# Designing a minibinder for a DUF2267 protein

The target is a DUF2267 domain-containing protein from Alphaproteobacteria.

Target sequence: MEELISRIANAAGVDPELAQKAVGIILDFLNKEGPADQMQQVMAALPGASDLLAERAGAEAGGGGLLGAIGGMMGGGGGAMAALGELTSSGLSMGEVQSVTKELVSYAKEKAGDDVVDDVISNIPGLSQII

Starting binder sequence: MRRLLREISRMIDQAAAAGLEPPIVRGLREIRDYFAQLLDEQGATPWGRRMIRMYHRFVRAVLPVARAEHRARLAARHHN

Backbone model:
């Protein structure tokens, strides 16, 4: 996980703490919206990813995400808008969001394989258009 | 599509006036600006129209929540 955070921080030009927050937001979104079997394989191939999501979930219970709650109520792509809102509210530009997402996808392909990750992307409407 | 982008901007401004946190307001404007730039560069593609409509619905849902939080904060101050 620290290797991924370092790669993303360097690639997007953001500090490591922001990169880690962004990875947590993106993985949480993918885990909720992506195909369960493929995401299980991705998470298993990314050491520490499950711990990151567990840590994030604990923080959410203590001070929930306004945008996440709204996205959940909307359905139909609301999760994607909530993720974008959380990422940009954390201080990322849309260009930085795209860079982080591209690097995360690239890293996940290296660890879990192209086919698994492509299945995740193809099952989330509009994701391939953003990255 | 320009009308929807203007409505989005207006609703973000209203949410900011209602006390929505500045980092969230800034983030919402960043996304709005991205879609405005996309519309300028690519025109009203089917994907772009779908995203702008979805974002319009999202921001519309944010506004009443921001207003409710503002009212709750005012009520808490008066209770003191």
């Amino acid at each position: 996980m620290e290797e991924l955070i370092s790669r993303i921080a360097n690639a997007a030009g953001v500090d490591p703490e922001l990169a880690q927050k962004a990875v947590g937001i993106i993985l949480d979104f993918l885990n909720k919206e992506g195909p369960a079997d493929q995401m299980q394989q991705v998470m298993a191939a990314l050491p520490g990813a499950s711990d990151l999501l567990a840590e994030r979930a604990g923080a959410e219970a203590g001070g929930g995400g306004l945008l996440g709650a709204i996205g959940g109520m909307m359905g139909g792509g609301g999760g994607a808008m909530a993720a974008l809102g959380e990422l940009t509210s954390s201080g990322l530009s849309m260009g930085e969001v795209q860079s982080v997402t591209k690097e995360l996808v690239s890293y996940a392909k290296e660890k879990a394989g192209d086919d698994v990750v492509d299945d995740v992307i193809s099952n989330i409407p509009g994701l391939s258009q953003i990255i | 599509m320009r009308r929807l982008l203007r409505e989005i901007s207006r609703m973000i401004d209203q949410a900011a006036a209602a006390g929505l946190e500045p980092p969230i307001v800034r983030g919402l404007r960043e996304i709005r600006d991205y879609f405005a730039q996309l519309l300028d560069e690519q025109g009203a593609t089917p994907w772009g129209r779908r995203m702008i409509r979805m974002y319009h619905r999202f921001v519309r849902a944010v506004l009443p929540v921001a207003r409710a939080e503002h009212r709750a904060r005012l009520a808490a101050r008066h209770h003191n």

Nothing here is measured in a lab: both the structures and the effect of each change are computed predictions.

## The aromatic side chains and helix 3

The starting design is the first baseline. Its Tyr34, in helix 2, rests against target Met94, while its Arg50, in helix 3, has no steady partner on the target. Do p.Tyr34Trp and p.Arg50Ala bring a gain, a loss or no change?

Essentially no change is predicted, so the baseline stays. Trp34 still meets target Met94 and Ala50 makes no lasting contact, suggesting that either aromatic ring suits the methionine.

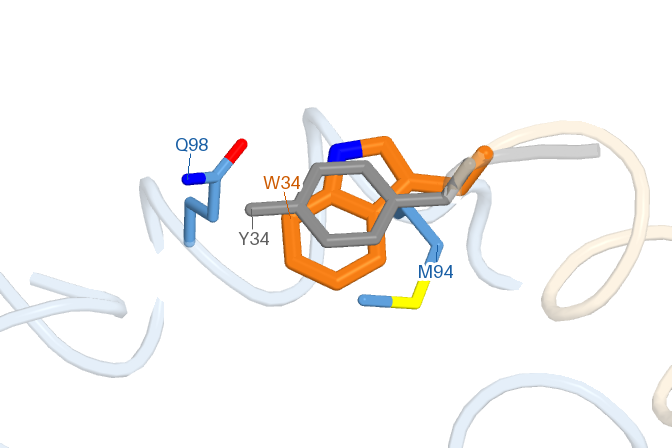
The p.Tyr34Trp site, with the old side chain in gray, the new one in orange, and target Met94 and Gln98 in blue. In every panel, a dashed line is a polar contact in that particular model; the text counts only contacts that most of the models share.

Binder Leu20, in a loop, grazes target Leu66, and binder Phe58 nestles among target Leu67, Ile70, Met74, Met81 and Ala82. Would a mutant with p.Leu20Tyr and p.Phe58Asn bind less well than the baseline?

Yes, it is predicted to, and it is dropped. The binder shifts, Tyr20 finds no steady partner, and Asn58 keeps only target Met74. A small polar amide probably suits this greasy patch poorly, though the loop change may share the blame.

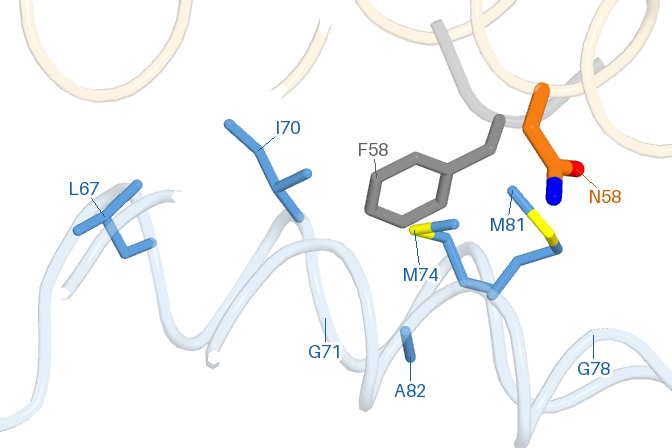
The p.Phe58Asn site among target Leu67, Ile70, Met74, Met81 and Ala82.

Binder Ala68, in helix 3, has no regular contact with the target. Does binding survive p.Ala68Arg intact?

Yes, predicted binding is about the same, and the baseline stands. The arginine does not engage the target either, which probably explains why.

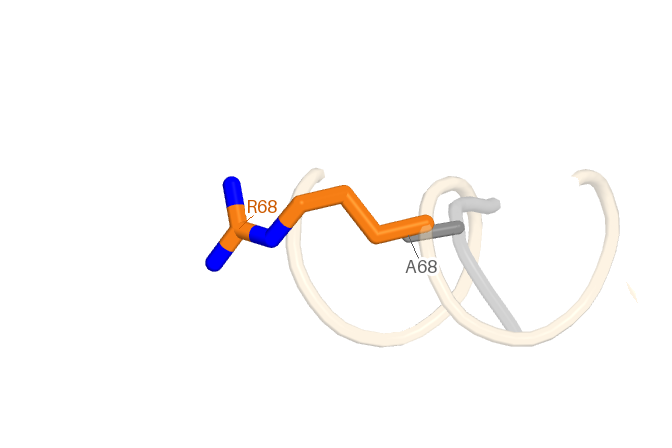
The p.Ala68Arg site, with no target residue near enough to draw.

Binder Tyr34 touches target Met94, and binder Trp47 lies against target Gln129 and Ile130. Binder Glu69 brushes target Leu66, while binder Ala72 has no steady contact. Frankly, are p.Tyr34Trp, p.Trp47Ala, p.Glu69Arg and p.Ala72Arg together bad news?

No, good news: predicted binding rises, and this mutant becomes the baseline. Trp34 keeps target Met94, Ala47 retains only target Gln129, Arg69 leans on target Leu66, and Arg72 remains free. Binder Met51 now reaches target Gln129, perhaps using room left by the bulky Trp47. No single change can take the credit.

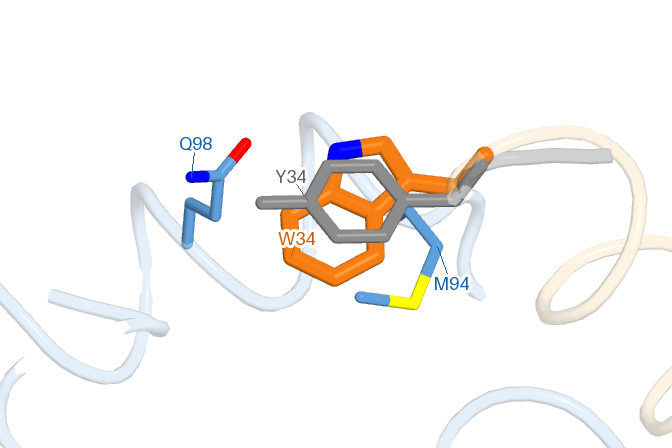
The p.Tyr34Trp site beside target Met94 and Gln98.

## Helix 1, the loop and the nonpolar contacts

Binder Gln14, in helix 1, makes no lasting contact with the target. What is the impact of p.Gln14Glu on binding strength?

Computed binding strength is essentially unaffected, and the change is left behind. Glu14 also lacks a target partner, so its charge probably matters little.

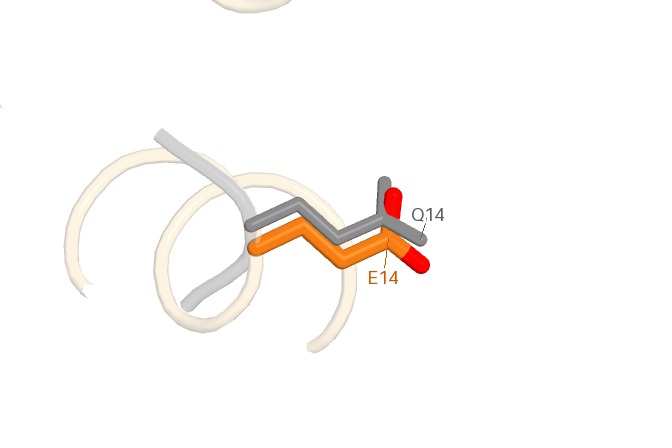
The p.Gln14Glu site, with no target residue close enough to show.

Binder Leu20 only skims target Leu66 from its loop. What does p.Leu20Trp do to binding?

It weakens predicted binding and is discarded. Trp20 holds no steady contact; elsewhere, binder Val62 gains target Leu67 and binder Phe58 loses target Gly71. A large ring in this loop may disturb how the binder sits, which would also fit the earlier mutant carrying Tyr20.

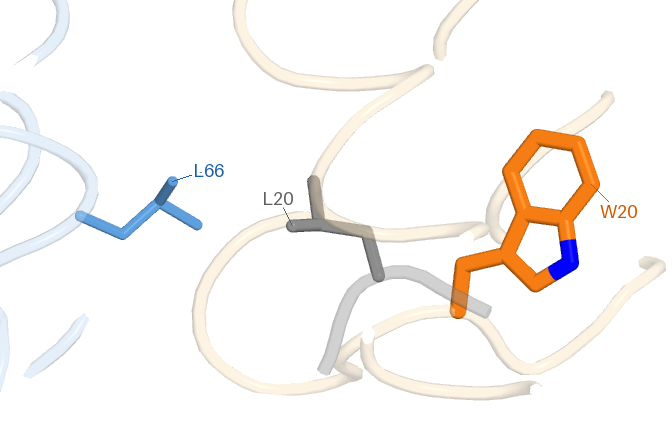
The p.Leu20Trp site next to target Leu66.

In the baseline, binder Phe58 contacts target Leu67, Ile70, Gly71, Met74, Met81 and Ala82. One turn along, binder Val62 touches target Ile70. Gain, loss or no change from p.Phe58Met with p.Val62Trp?

A predicted loss, so neither is kept. Met58 lets go of target Ile70 and Gly71, while Trp62 spreads across target Leu66, Leu67 and Ile70. Other contacts rearrange, with some gained at target Met74 and Met81. Both new residues are hydrophobic, so shape seems to matter as well as greasiness.

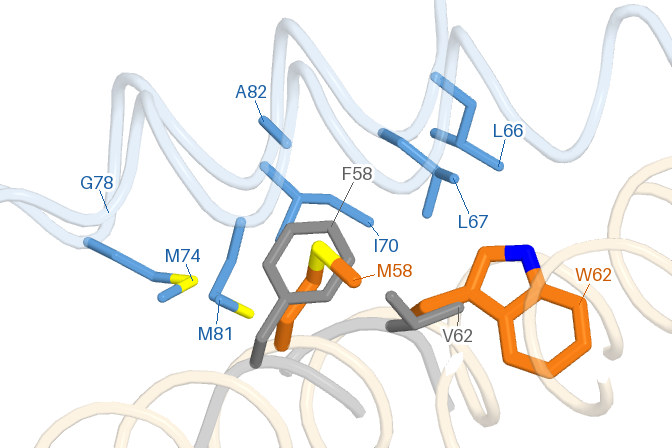
The p.Phe58Met and p.Val62Trp sites with target Leu66, Leu67, Ile70, Met74 and Met81.

Binder Ile31, in helix 2, sits against target Leu84 and Thr88. Would the p.Ile31Gln mutant bind less well than the baseline?

Yes, it is expected to bind less well, and isoleucine stays. Gln31 keeps target Leu84 and hydrogen-bonds to the backbone of target Gly85, but loses target Thr88. The new bond probably cannot repay the lost packing and the cost of taking an amide out of water.

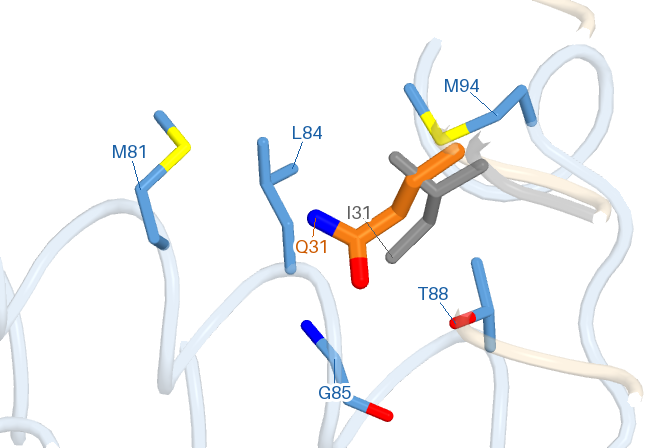
The p.Ile31Gln site near target Leu84, Gly85 and Thr88.

## Helix 2 and its neighbors

Binder Leu20 grazes target Leu66, and binder Arg26 hydrogen-bonds to the backbone of target Thr88. Binder Ile31 meets target Leu84 and Thr88, while binder Met54 covers target Gly77 and Met81. Does binding survive p.Leu20Tyr, p.Arg26Phe, p.Ile31Leu and p.Met54Trp intact?

No, predicted binding weakens sharply, and the mutant is rejected. No reliable bound arrangement emerges, so its contacts are unknown. The loss of arginine's hydrogen bond and crowding by the new rings are plausible causes that cannot be separated.

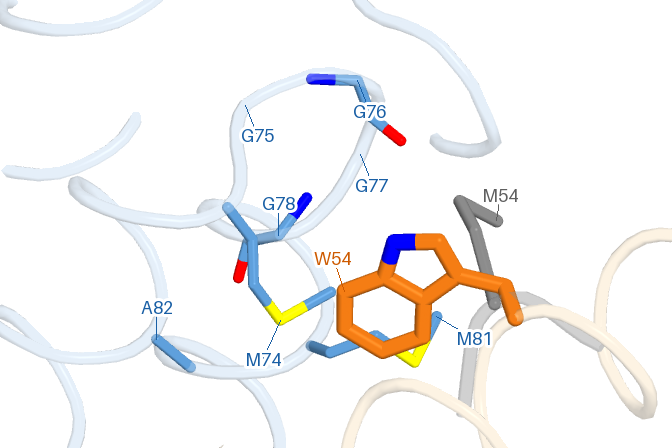
The p.Met54Trp change overlaid on the baseline's pose, near target Met74, Gly77 and Met81.

The backbone of binder Gly27 hydrogen-bonds to target Thr88, and binder Phe58 fills the patch around target Ile70, Met74 and Met81. Honestly, is p.Gly27Ser with p.Phe58Leu bad news?

Yes, predicted binding suffers badly, and both are dropped. Ser27 hydrogen-bonds to target Thr88 and the backbone of target Gly85, but binder Glu30 and Ile31 lose their packing against that threonine. Leu58 misses target Leu67, Gly71 and Ala82. Serine may crowd a close approach, leucine may underfill the patch, or both.

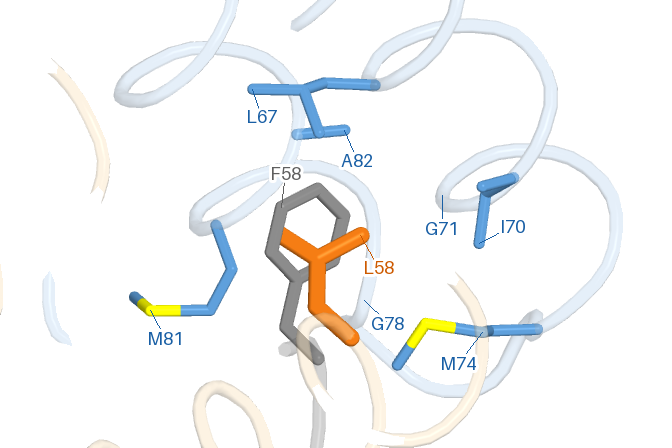
The p.Phe58Leu site among target Leu67, Ile70, Gly71, Met74, Met81 and Ala82.

Binder Glu30 lies along target Thr88 and Ser93 and hydrogen-bonds to the backbone of target Met94. What impact does p.Glu30Pro have on binding strength?

Computed binding strength falls steeply, so glutamate stays. Pro30 touches only target Thr88; binder Ile31 loses that threonine, and binder Arg57 loses target Met74. Proline removes the hydrogen bond and probably also distorts helix 2.

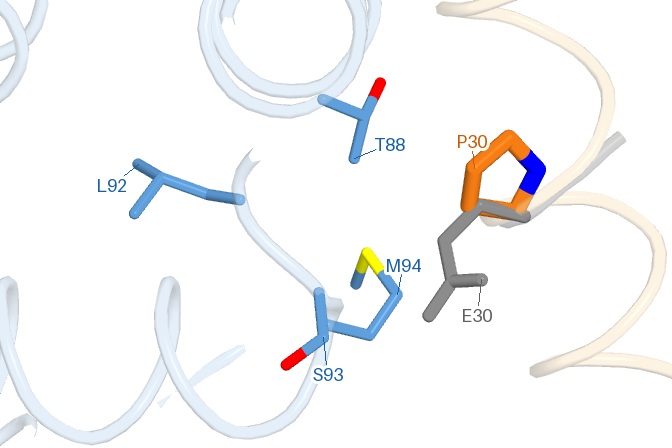
The p.Glu30Pro site with target Thr88, Leu92, Ser93 and Met94.

Binder Pro23, early in helix 2, makes glancing contact with target Ser89. What does p.Pro23Arg do to binding?

Nothing notable: predicted binding holds steady, and the baseline is retained. Arg23 touches target Ser89 just as lightly, suggesting a tolerant edge position.

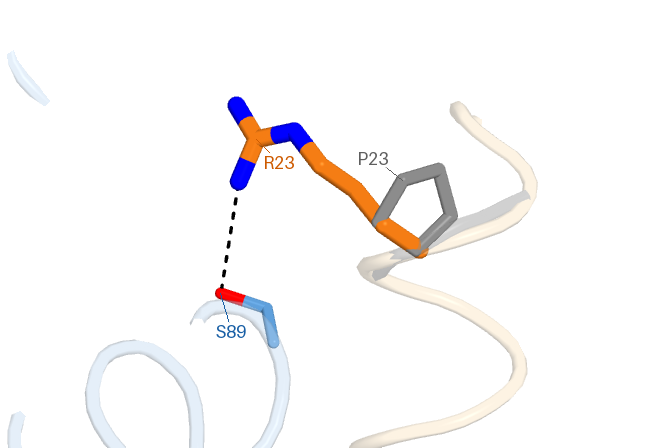
The p.Pro23Arg site beside target Ser89.

## The N-terminal region and the faces of helices 2 and 3

Binder Met1, at the tip of the chain, has no steady target partner. Does p.Met1Ser give a gain, a loss or no change?

A predicted gain, and the mutant becomes the baseline. Ser1 has no steady partner either, so the contacts do not explain the result.

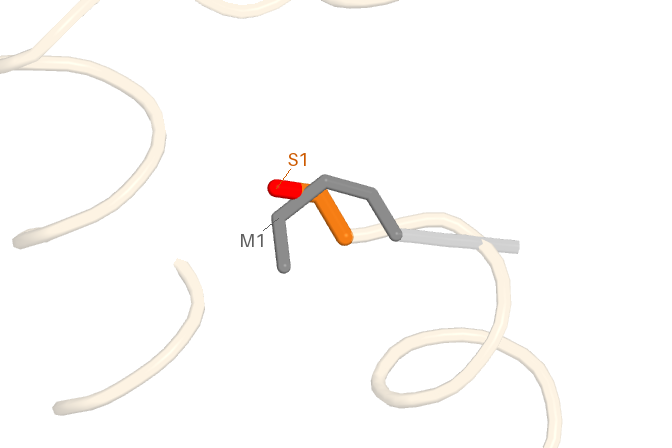
The p.Met1Ser site, with no target residue within drawing range.

Binder Ile31 meets target Leu84 and Thr88, while binder Phe58 covers the patch around target Met74 and Met81. Binder Val62 touches target Ile70, and binder Arg69 now only brushes target Leu66. Would a mutant with p.Ile31Arg, p.Phe58Ala, p.Val62Thr and p.Arg69Asn bind less well?

Yes, far less well by prediction, and it is discarded. The binder cannot be placed on the target with confidence. Putting a charge at a nonpolar contact while stripping hydrophobic surface from helix 3 probably undermines both helices' grip, though each change's share is unknown.

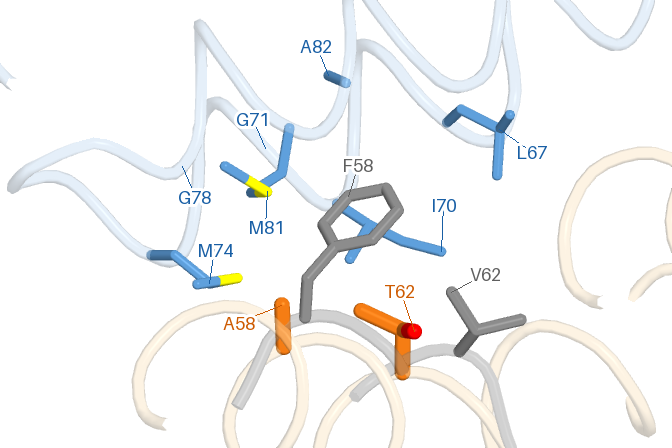
The p.Phe58Ala and p.Val62Thr changes overlaid on the baseline's pose, near target Leu67, Ile70, Met74 and Met81.

Binder Trp34 now contacts target Met94, Gln98 and Ile130, and binder Met51 meets target Gly126 and Gln129. Binder Ala61 skims target Ile70, while binder Val65 rests on target Leu66 and Ile70. Does binding survive p.Trp34Leu, p.Met51Gln, p.Ala61Met and p.Val65Trp intact?

No, it is predicted to weaken greatly, and the baseline stands. With no trustworthy structure for the complex, reasons are tentative: binder positions 34 and 51 may lose packing, while 61 and 65 may become too bulky.

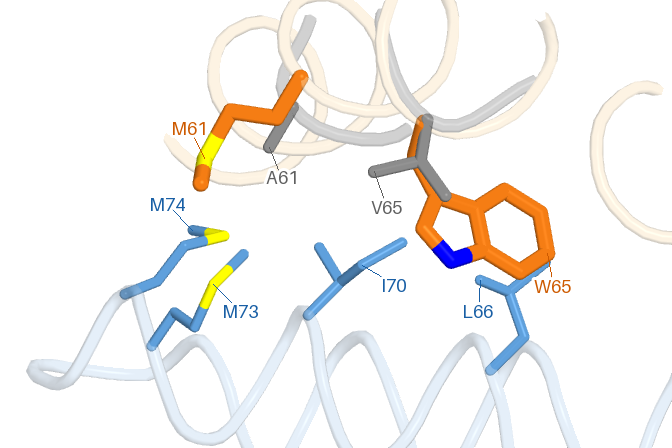
The p.Val65Trp and p.Ala61Met changes overlaid on the baseline's pose, near target Leu66, Ile70, Met73 and Met74.

Binder Met11, in helix 1, and binder Pro64, in helix 3, both lack regular target contacts. Are p.Met11Ala and p.Pro64Arg bad news for binding?

No, predicted binding rises, and both are carried forward. Neither new residue engages the target, and binder Val65 loses target Leu66, so the contacts offer no explanation. Removing a proline may steady helix 3, but that change is not tested alone.

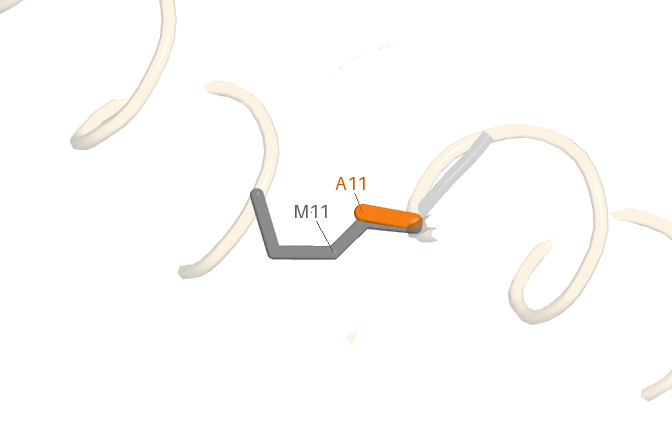
The p.Met11Ala site, with no target residue near enough to appear.

## The whole interface

This last mutant is the best design overall, predicted to bind far better than the start. It carries p.Met1Ser, p.Met11Ala, p.Tyr34Trp, p.Trp47Ala, p.Pro64Arg, p.Glu69Arg and p.Ala72Arg.

Final binder sequence: SRRLLREISRAIDQAAAAGLEPPIVRGLREIRDWFAQLLDEQGATPAGRRMIRMYHRFVRAVLRVARARHRRRLAARHHN

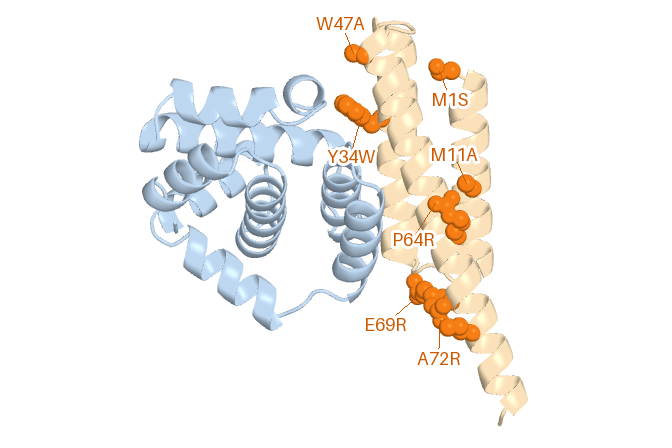
The final complex, with the target in pale blue, the binder in pale orange, and side chains that differ from the start as orange spheres.

On binder helix 3, the predictions favor phenylalanine at 58, against target Leu67, Ile70, Gly71, Met74, Met81 and Ala82. Every mutant replacing it fares worse, although each carries other changes. Around it, compact valines at 62 and 65 meet target Ile70, binder Met54 and Tyr55 meet target Met81, and binder Arg57 meets target Met74.

On binder helix 2, they favor a nonpolar isoleucine at 31 against target Leu84 and Thr88, a glutamate at 30 bonded to the backbone of target Met94, and probably a tiny glycine at 27. An aromatic ring at binder position 34 covers target Met94, and a methionine at 51, on helix 3, reaches target Gln129 and Ile130.

The predictions also favor exploring positions outside the interface, where changes can help without adding contacts. They disfavor proline at binder position 30, polar residues at 31 and large rings at 20, and, less certainly, extra bulk at 54, 61, 62 or 65.